# Antibody Fv design review: DUF5615 domain-containing protein

Target, a bacterial DUF5615 domain-containing protein (possibly a single domain of it): MLLDEDSQAKYLVNLLQAAGHDVVTVNLVGLMNRPDSVVLDYARQDQRVLLTRNCDDFHELHQTNPIHSGILAVYQNSDVAKNMSYQLIVKAIANLEAAEYKLNNQFVILNQWNY

Starting Fv, with heavy (HC) and light (LC) chains each numbered sequentially: VH: DVQLQESGPSLVKPSQTLSLTCSVTGDSISDGAWSWIRKFPGNRLEYMGYVFGKGSASYNPSLKSRISITRDTSKNQYYLDLNSVTTEDTATYYCANFNLAYWGQGTLVTVSA VL: DIVLTQSPATLSVTPGNSVSLSCRASQSIGKVLHWYQQKSHESPRLLIKYASILESGIPSRFRGRGRGTRFRLSINSVETEDFGMYFCQQPNEFPYTFGGGTKLEIK

Predicted starting complex, target first:
Amino acid sequence: MLLDEDSQAKYLVNLLQAAGHDVVTVNLVGLMNRPDSVVLDYARQDQRVLLTRNCDDFHELHQTNPIHSGILAVYQNSDVAKNMSYQLIVKAIANLEAAEYKLNNQFVILNQWNY
Amino acid sequence: DVQLQESGPSLVKPSQTLSLTCSVTGDSISDGAWSWIRKFPGNRLEYMGYVFGKGSASYNPSLKSRISITRDTSKNQYYLDLNSVTTEDTATYYCANFNLAYWGQGTLVTVSA
Amino acid sequence: DIVLTQSPATLSVTPGNSVSLSCRASQSIGKVLHWYQQKSHESPRLLIKYASILESGIPSRFRGRGRGTRFRLSINSVETEDFGMYFCQQPNEFPYTFGGGTKLEIK
């Protein structure tokens, strides 16, 4: 799993790792401040699911070239109190796995998987 | 409580553009994604597409370049435009949120000369 | 596109009896299948999500099961309010698709 610049909070990384995920961040791989297309291309080459809060930009990249290992998009709410907590992000990913959802070539609005 | 309501003409002539509005209350359309679905005579449902609150959209390939889904966050509305309609586009049109848990009441659009 | 085939097309039942509706997917979709009810002049209503999870406010007489390509919706002790159309829907792969529906009607 690759976390983009807006998704790489240390606490979230720790929660994902404790849940058993192999986590890499854009800071760790030297991609800070690079274009979103470069970040997605890195995820493609390393066969990683990308976690992002930059939903519209990555959705447009997905529309241009849908071949990748999966994009998990977390939408931020205009009311900050309604934003997904880091624990809810981990829960939503677990729900995806329990449903046997195939992430390859999919753009997923992760907020919809919080059940 | 999220509520959605479709509005627009009930009759459209062939070759014209079908244009519908979905008005949303109880949530901001700037958050998440918002859908259009239609139900043909004979109870066949078709998922038409969706738009993100910031404007990015995906469309059913069956509708290709004929469809456009847009939004106006200041009015909390999103829109369907379907170009070059034929009588085969006669259907009840629904707006709904992305996970299809909240639906509008539906509006029948008849395409007839 | 993933084709969902529902059977039977029509099912006649006396209230109090139990029924089971089928949905078959043209390829494996794991558990990523939803069930909707639509009564005359109403919008579709979500009943079951992810094959087996009951939506909040839906009576426990509704039950979903299945995975892969074969799915069923069961209604124990059908009530008069249950008559109408039932659709399965897959949000697994875009474009998302619906089954052709099963009409549940009074016998």

Nothing here is measured: all structures and binding effects come from a prediction model.

## Step 1: HC p.Lys54Arg/p.Asn99Gly

After these mutations, the binder is predicted to hold the target about as tightly as the starting design, which remains the current lead. In CDR-H2, HC Arg54 rests against target Asp56 as lysine did, keeping a positive charge beside the acid. In CDR-H3, HC Gly99 gives up most of asparagine's packing on target Gln112.

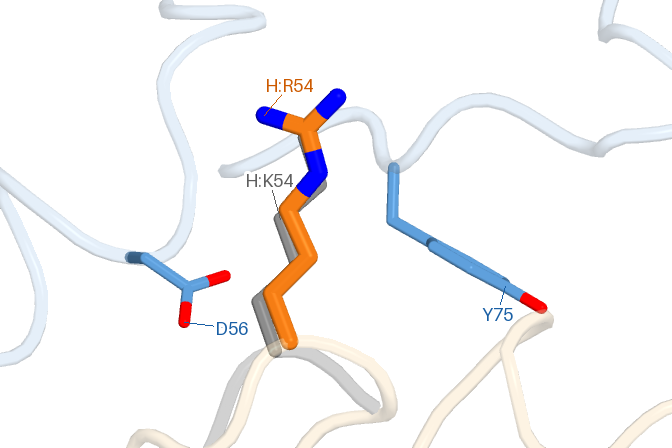
HC p.Lys54Arg with target Asp56 and Tyr75, showing the old side chain in gray, the new in orange and target residues in blue. In every panel, a dashed line is a polar contact in that particular model; some don't hold up in repeat predictions, and the text doesn't count them.

## Step 2: HC p.Gly53Ser

The modelled interaction gains strength over the current lead, and the mutation is carried forward. Glycine made no lasting contact from this CDR-H2 position, whereas serine hydrogen-bonds to target Asp56. HC Phe52 also gains packing on target Cys55, and HC Asp31 on target Ser78. A small hydroxyl suits a carboxylate, though these other changes may share the credit.

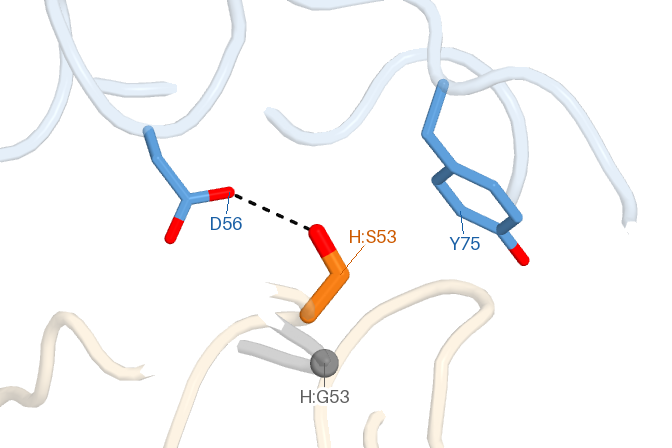
HC p.Gly53Ser with target Asp56 and Tyr75.

## Step 3: LC p.Glu93Gln

With this mutation, the binder is predicted to bind more tightly, and it becomes the current lead. The CDR-L3 glutamate only grazed target Gln106, and the neutral glutamine grazes both it and target Lys102. HC Gly55 loses its backbone hydrogen bond to target Asp56. These contacts do not explain the gain.

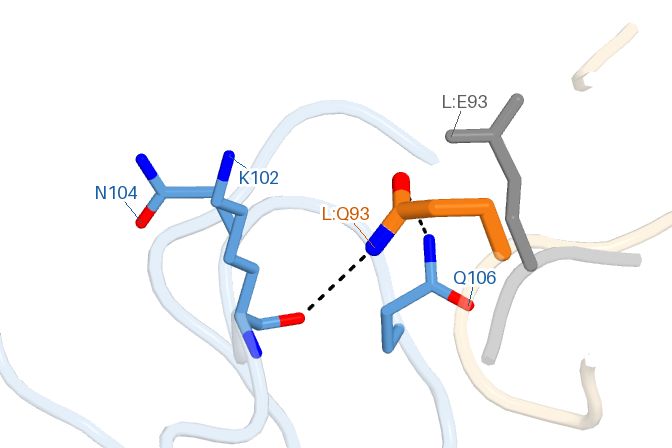
LC p.Glu93Gln with target Lys102, Asn104 and Gln106.

## Step 4: HC p.Ala33Ile/p.Ser58Ala

After these mutations, the binder is expected to hold on more loosely than the current lead, and the pair is dropped. HC Ile33 in CDR-H1 packs against target Tyr75 and Ile109, where alanine only brushed the latter. HC Ala58 in CDR-H2 loses serine's hydrogen bonds to target His59 and Gln63. LC Lys31 also loses its backbone bond and packing with target Ala99, so the added bulk may disturb how the Fv sits.

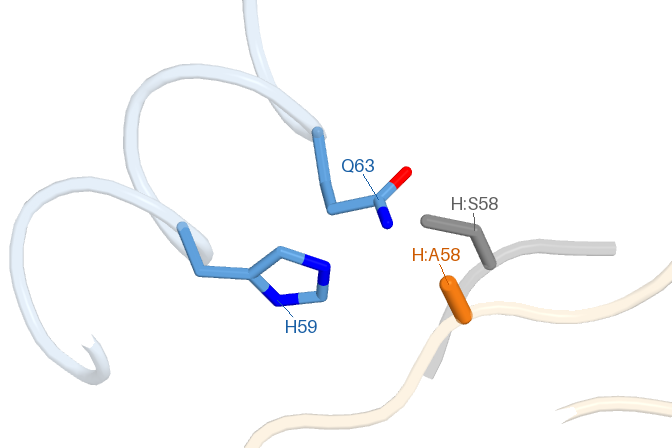
HC p.Ser58Ala with target His59 and Gln63.

## Step 5: HC p.Ser58Ala and LC p.Asn92Ser

The predicted interaction gains strength, and both mutations enter the current lead. HC Ala58 again gives up the bonds to target His59 and Gln63, while HC Tyr50 gains packing on that histidine. In CDR-L3, LC Ser92 keeps the backbone bond to target Tyr101 but loses asparagine's packing there and its bond to the target Lys102 backbone. Neither mutation can be credited alone, but the result points to HC Ile33 as the likelier problem in step 4.

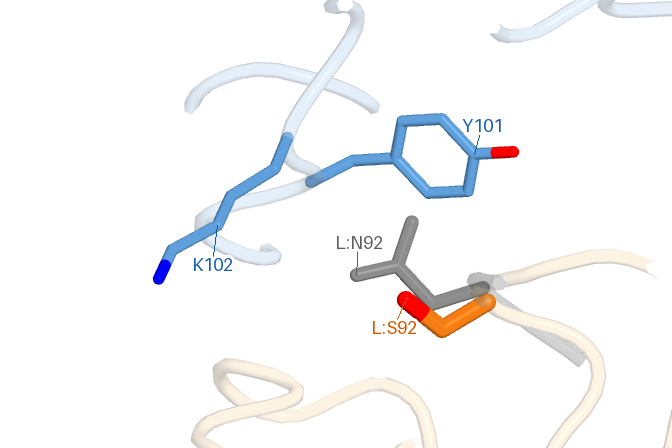
LC p.Asn92Ser with target Tyr101 and Lys102.

## Step 6: LC p.Tyr50Lys/p.Ser92Gly

With these mutations, the binder is predicted to bind less tightly, and both are discarded. LC Tyr50 in CDR-L2 lay against target Trp113 and Tyr115. Lysine instead packs on target Gln112 and Tyr115 and bonds to the backbone of target Asn111 and Asn114. LC Gly92 loses the bond to target Tyr101. The pose shifts and HC Ser53 and HC Gly55 release target Asp56, which may outweigh the new bonds.

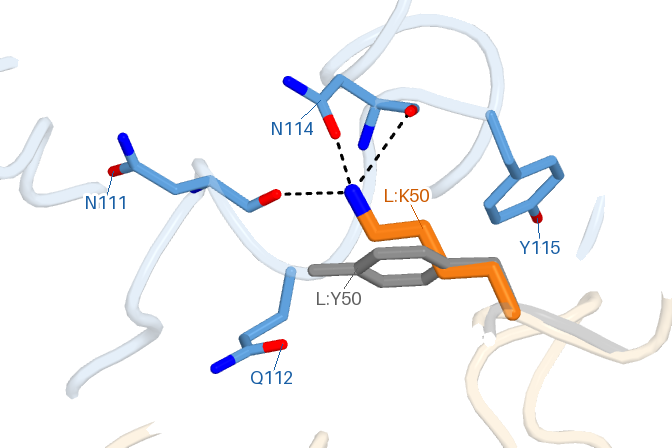
LC p.Tyr50Lys with target Asn111, Gln112, Asn114 and Tyr115, the old binder laid onto the new pose.

## Step 7: HC p.Asp31Phe and LC p.Gly30Val

After these mutations, the modelled hold is about as tight as that of the current lead, which stays. HC Phe31 in CDR-H1 trades aspartate's hydrogen bonds to target Ser78 for packing along target Gln76 to Ser78. LC Val30 in CDR-L1 packs on target Ala99, which glycine only skimmed. The pose moves and HC Tyr50 leaves target His59, so gains and losses may cancel.

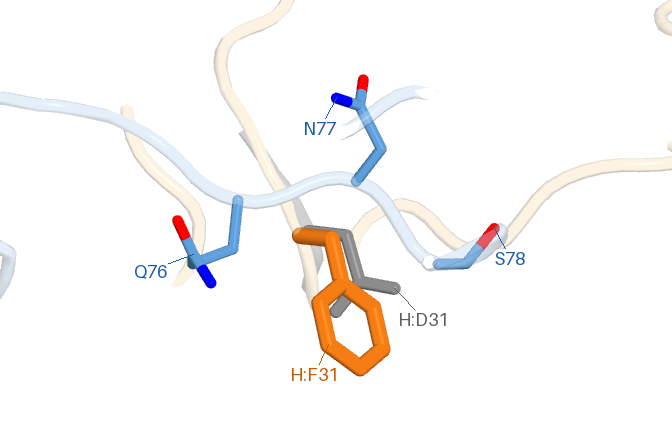
HC p.Asp31Phe with target Gln76, Asn77 and Ser78, the old binder laid onto the new pose.

## Step 8: HC p.Lys54Arg

The interaction keeps its predicted strength, and lysine stays. Tested alone, arginine reproduces both the packing and the backbone bond to target Asp56. Either long, basic side chain seems to serve.

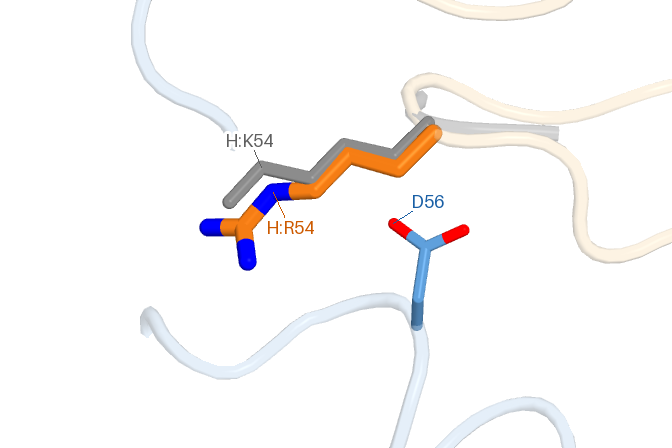
HC p.Lys54Arg with target Asp56.

## Step 9: HC p.Ser56Tyr/p.Asn99Ile

With these mutations, the binder is predicted to bind far less tightly, and the pair is dropped. HC Ser56 in CDR-H2 hydrogen-bonded to target His59 and Glu60 and, through its backbone, to target Asp56. Tyrosine keeps only packing on the histidine, and HC Tyr50 and HC Phe52 lose theirs. HC Ile99 has as little contact with target Gln112 as asparagine had. The likelier cause is a large ring crowding a tight polar site.

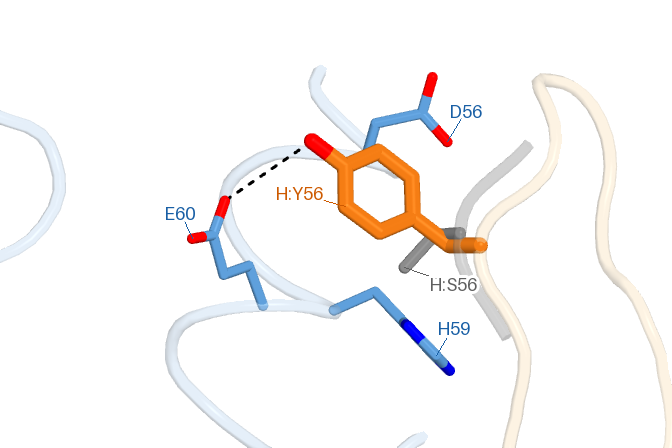
HC p.Ser56Tyr with target Asp56, His59 and Glu60.

## Step 10: HC p.Tyr50His/p.Ala57Gly

After these mutations, the binder is expected to hold on far more loosely, and the current lead stands. HC Tyr50 both packed on and hydrogen-bonded to target His59, while HC Ala57 had only marginal contacts. The variant has no reliable pose, so its contacts cannot be read. Histidine may be too short to replace tyrosine, or glycine may loosen CDR-H2.

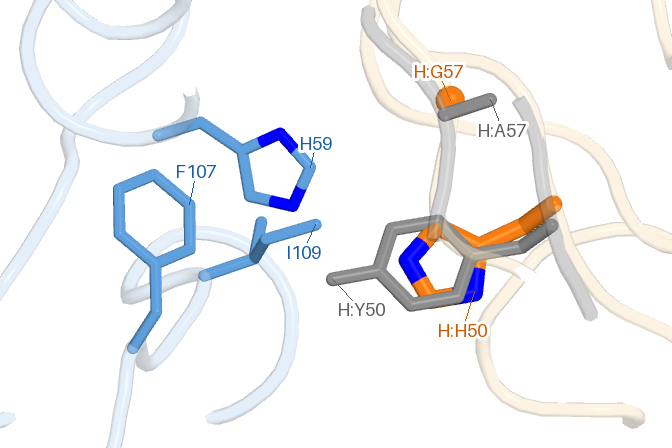
HC p.Tyr50His/p.Ala57Gly with target His59, Phe107 and Ile109.

## Step 11: LC p.Ser28Thr

The computed interaction matches the current lead in strength, and serine stays. Threonine's extra methyl turns a glancing CDR-L1 contact with target Lys102 into packing, apparently too little to matter.

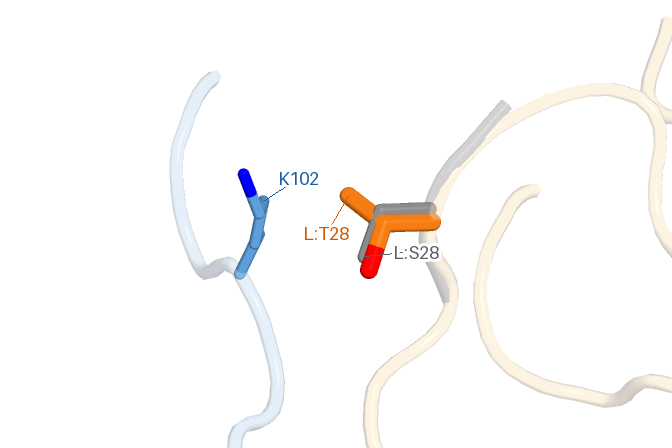
LC p.Ser28Thr with target Lys102.

## Step 12: HC p.Ser53Gly

With this reversion, the binder is predicted to bind just as tightly, and the current lead keeps serine. Glycine loses the hydrogen bond to target Asp56, as do the HC Gly55 and HC Ser56 backbones, while HC Asn99 gains one to target Gln112. The benefit seen in step 2 thus seems to depend on the surrounding sequence.

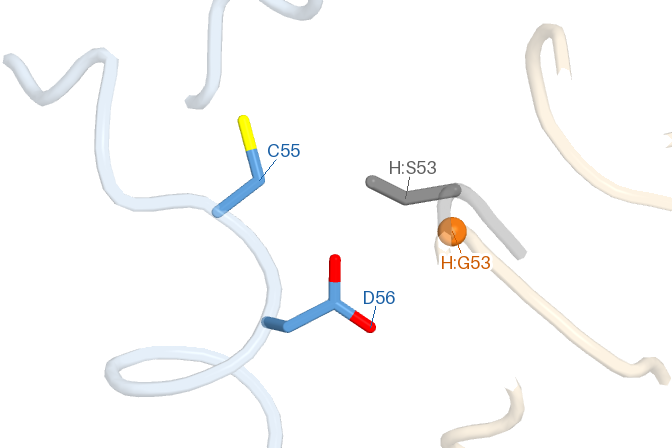
HC p.Ser53Gly with target Cys55 and Asp56.

## Step 13: HC p.Phe98Ile

After this mutation, the binder is predicted to hold on about as tightly as the current lead, which is unchanged. The CDR-H3 phenylalanine packed against target Ile109 and Gln112, and isoleucine reaches only the glutamine. The ring appears dispensable.

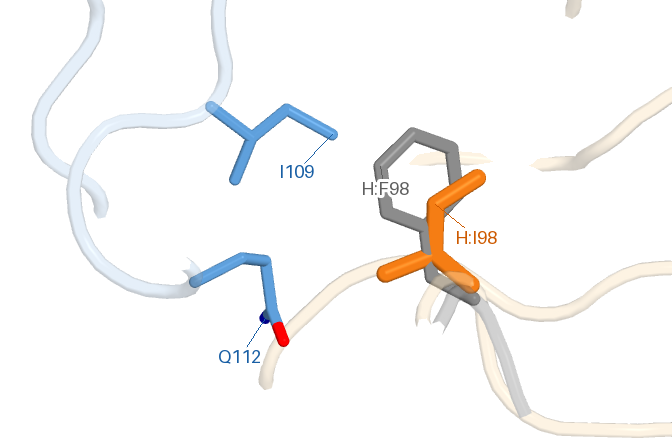
HC p.Phe98Ile with target Ile109 and Gln112.

## Step 14: HC p.Gly32Ile/p.Phe98Ser

The modelled interaction loses strength, and neither mutation is kept. HC Ile32 packs on target Tyr75 and Ile109, where glycine only brushed the tyrosine. HC Ser98 swaps the ring's packing for a hydrogen bond to target Gln112. HC Phe52 loses target Cys55, and HC Ser53 its bond to target Asp56. As in step 4, bulk in CDR-H1 may displace other contacts, though it is not tested alone.

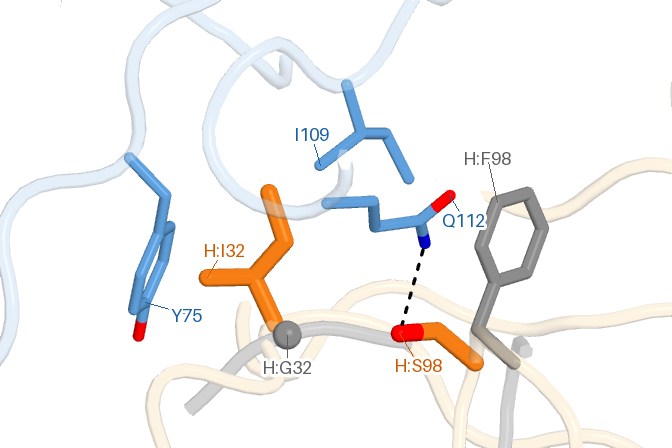
HC p.Gly32Ile/p.Phe98Ser with target Tyr75, Ile109 and Gln112.

## Step 15: LC p.Tyr50Ala

With this mutation, the binder is expected to bind just as tightly, and the current lead stays. Alanine loses the packing on target Trp113 and scarcely reaches target Tyr115. This ring also seems to add little, so its removal alone is unlikely to explain step 6.

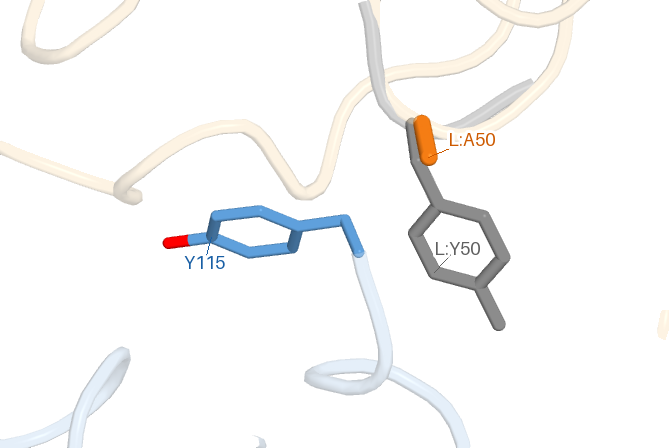
LC p.Tyr50Ala with target Tyr115, the old binder laid onto the new pose.

## Step 16: HC p.Phe98Asp and LC p.Tyr50Val

After these mutations, the binder is predicted to hold on more tightly, and it becomes the current lead. HC Asp98 gives up target Ile109 but hydrogen-bonds to target Tyr75 and Gln112, engaging the latter through its backbone too. LC Val50 leaves target Trp113, keeps target Tyr115 and joins LC Val32 against target Ala99. A carboxylate suits phenol and amide donors, and valine suits a small nonpolar patch, but their contributions cannot be separated.

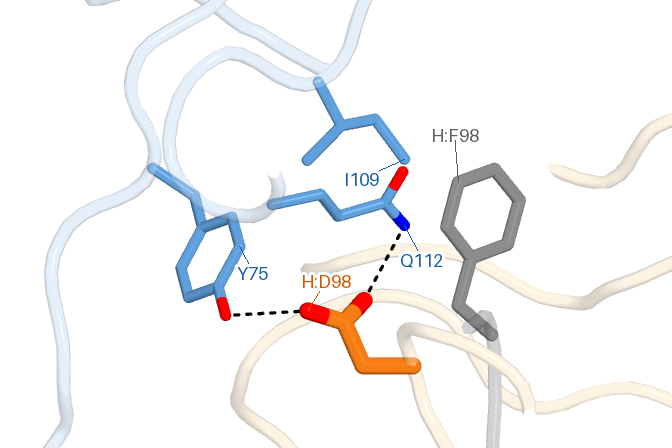
HC p.Phe98Asp with target Tyr75, Ile109 and Gln112.

## Step 17: HC p.Phe52Leu and LC p.Lys49Arg

The interaction keeps its predicted strength, and the pair is not adopted. In CDR-H2, HC Leu52 retains phenylalanine's packing on target His59 and Phe107, exchanging target Cys55 and Ile109 for Asp56 and Tyr75. In the framework, LC Arg49 bonds to the target Gln112 backbone, whereas lysine only grazed target Tyr115. A nonaromatic hydrophobe seems adequate at HC 52, at least in this pairing.

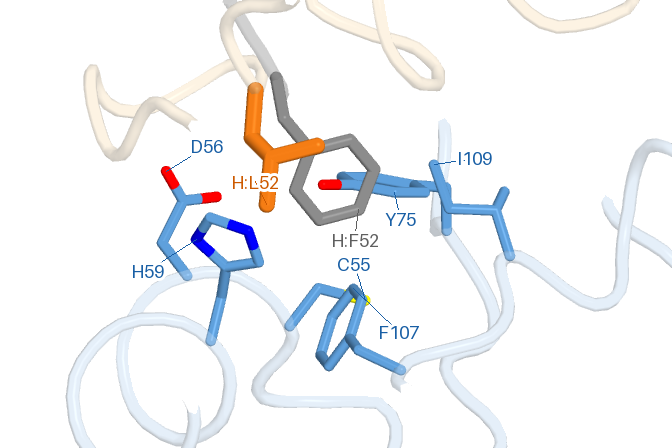
HC p.Phe52Leu with target Cys55, Asp56, His59, Tyr75, Phe107 and Ile109.

## The resulting design

The best design comes from step 16 and carries HC p.Gly53Ser/p.Ser58Ala/p.Phe98Asp and LC p.Tyr50Val/p.Asn92Ser/p.Glu93Gln. It is predicted to bind far more tightly than the start, with a confidently modelled interface.

Final sequence: VH: DVQLQESGPSLVKPSQTLSLTCSVTGDSISDGAWSWIRKFPGNRLEYMGYVFSKGSAAYNPSLKSRISITRDTSKNQYYLDLNSVTTEDTATYYCANDNLAYWGQGTLVTVSA VL: DIVLTQSPATLSVTPGNSVSLSCRASQSIGKVLHWYQQKSHESPRLLIKVASILESGIPSRFRGRGRGTRFRLSINSVETEDFGMYFCQQPSQFPYTFGGGTKLEIK

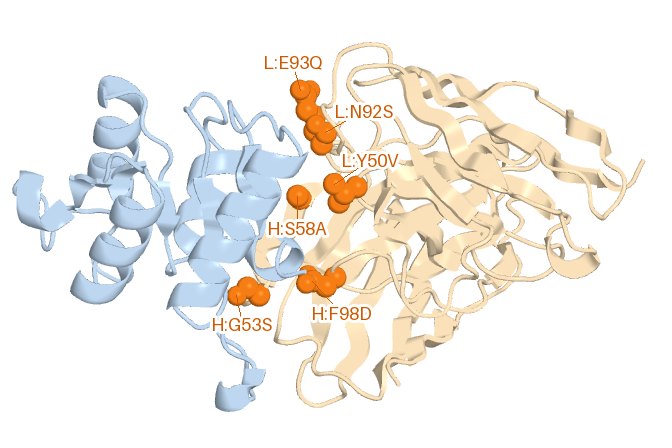
The final complex, with the target pale blue, the binder pale orange and side chains that differ from the start as orange spheres.

## What the target wants

The predictions favor a compact CDR-H2 against target Asp56 and His59: tyrosine at HC 50, a hydrophobe at HC 52, serine or glycine at HC 53, lysine or arginine at HC 54, and serine at HC 56. They also favor aspartate at HC 98, facing target Tyr75 and Gln112, paired with valine at LC 50, facing target Ala99 and Tyr115.

On the light chain, the preferred model uses LC Lys31 and LC Ser92 for backbone bonds to target Ala99 and Tyr101, with neutral glutamine at LC 93. LC Val32 packs on target Ala99, Tyr101 and Trp113, and LC Arg67 forms a salt bridge with target Glu100, though neither is tested by mutation.

The changes to avoid are all inferred from paired mutations. Predicted binding falls most with tyrosine at HC 56, or with histidine at HC 50 plus glycine at HC 57. It also falls with isoleucine at HC 32 or 33, and with lysine at LC 50 plus glycine at LC 92. Added packing alone is a poor guide, since it often comes with lost contacts elsewhere.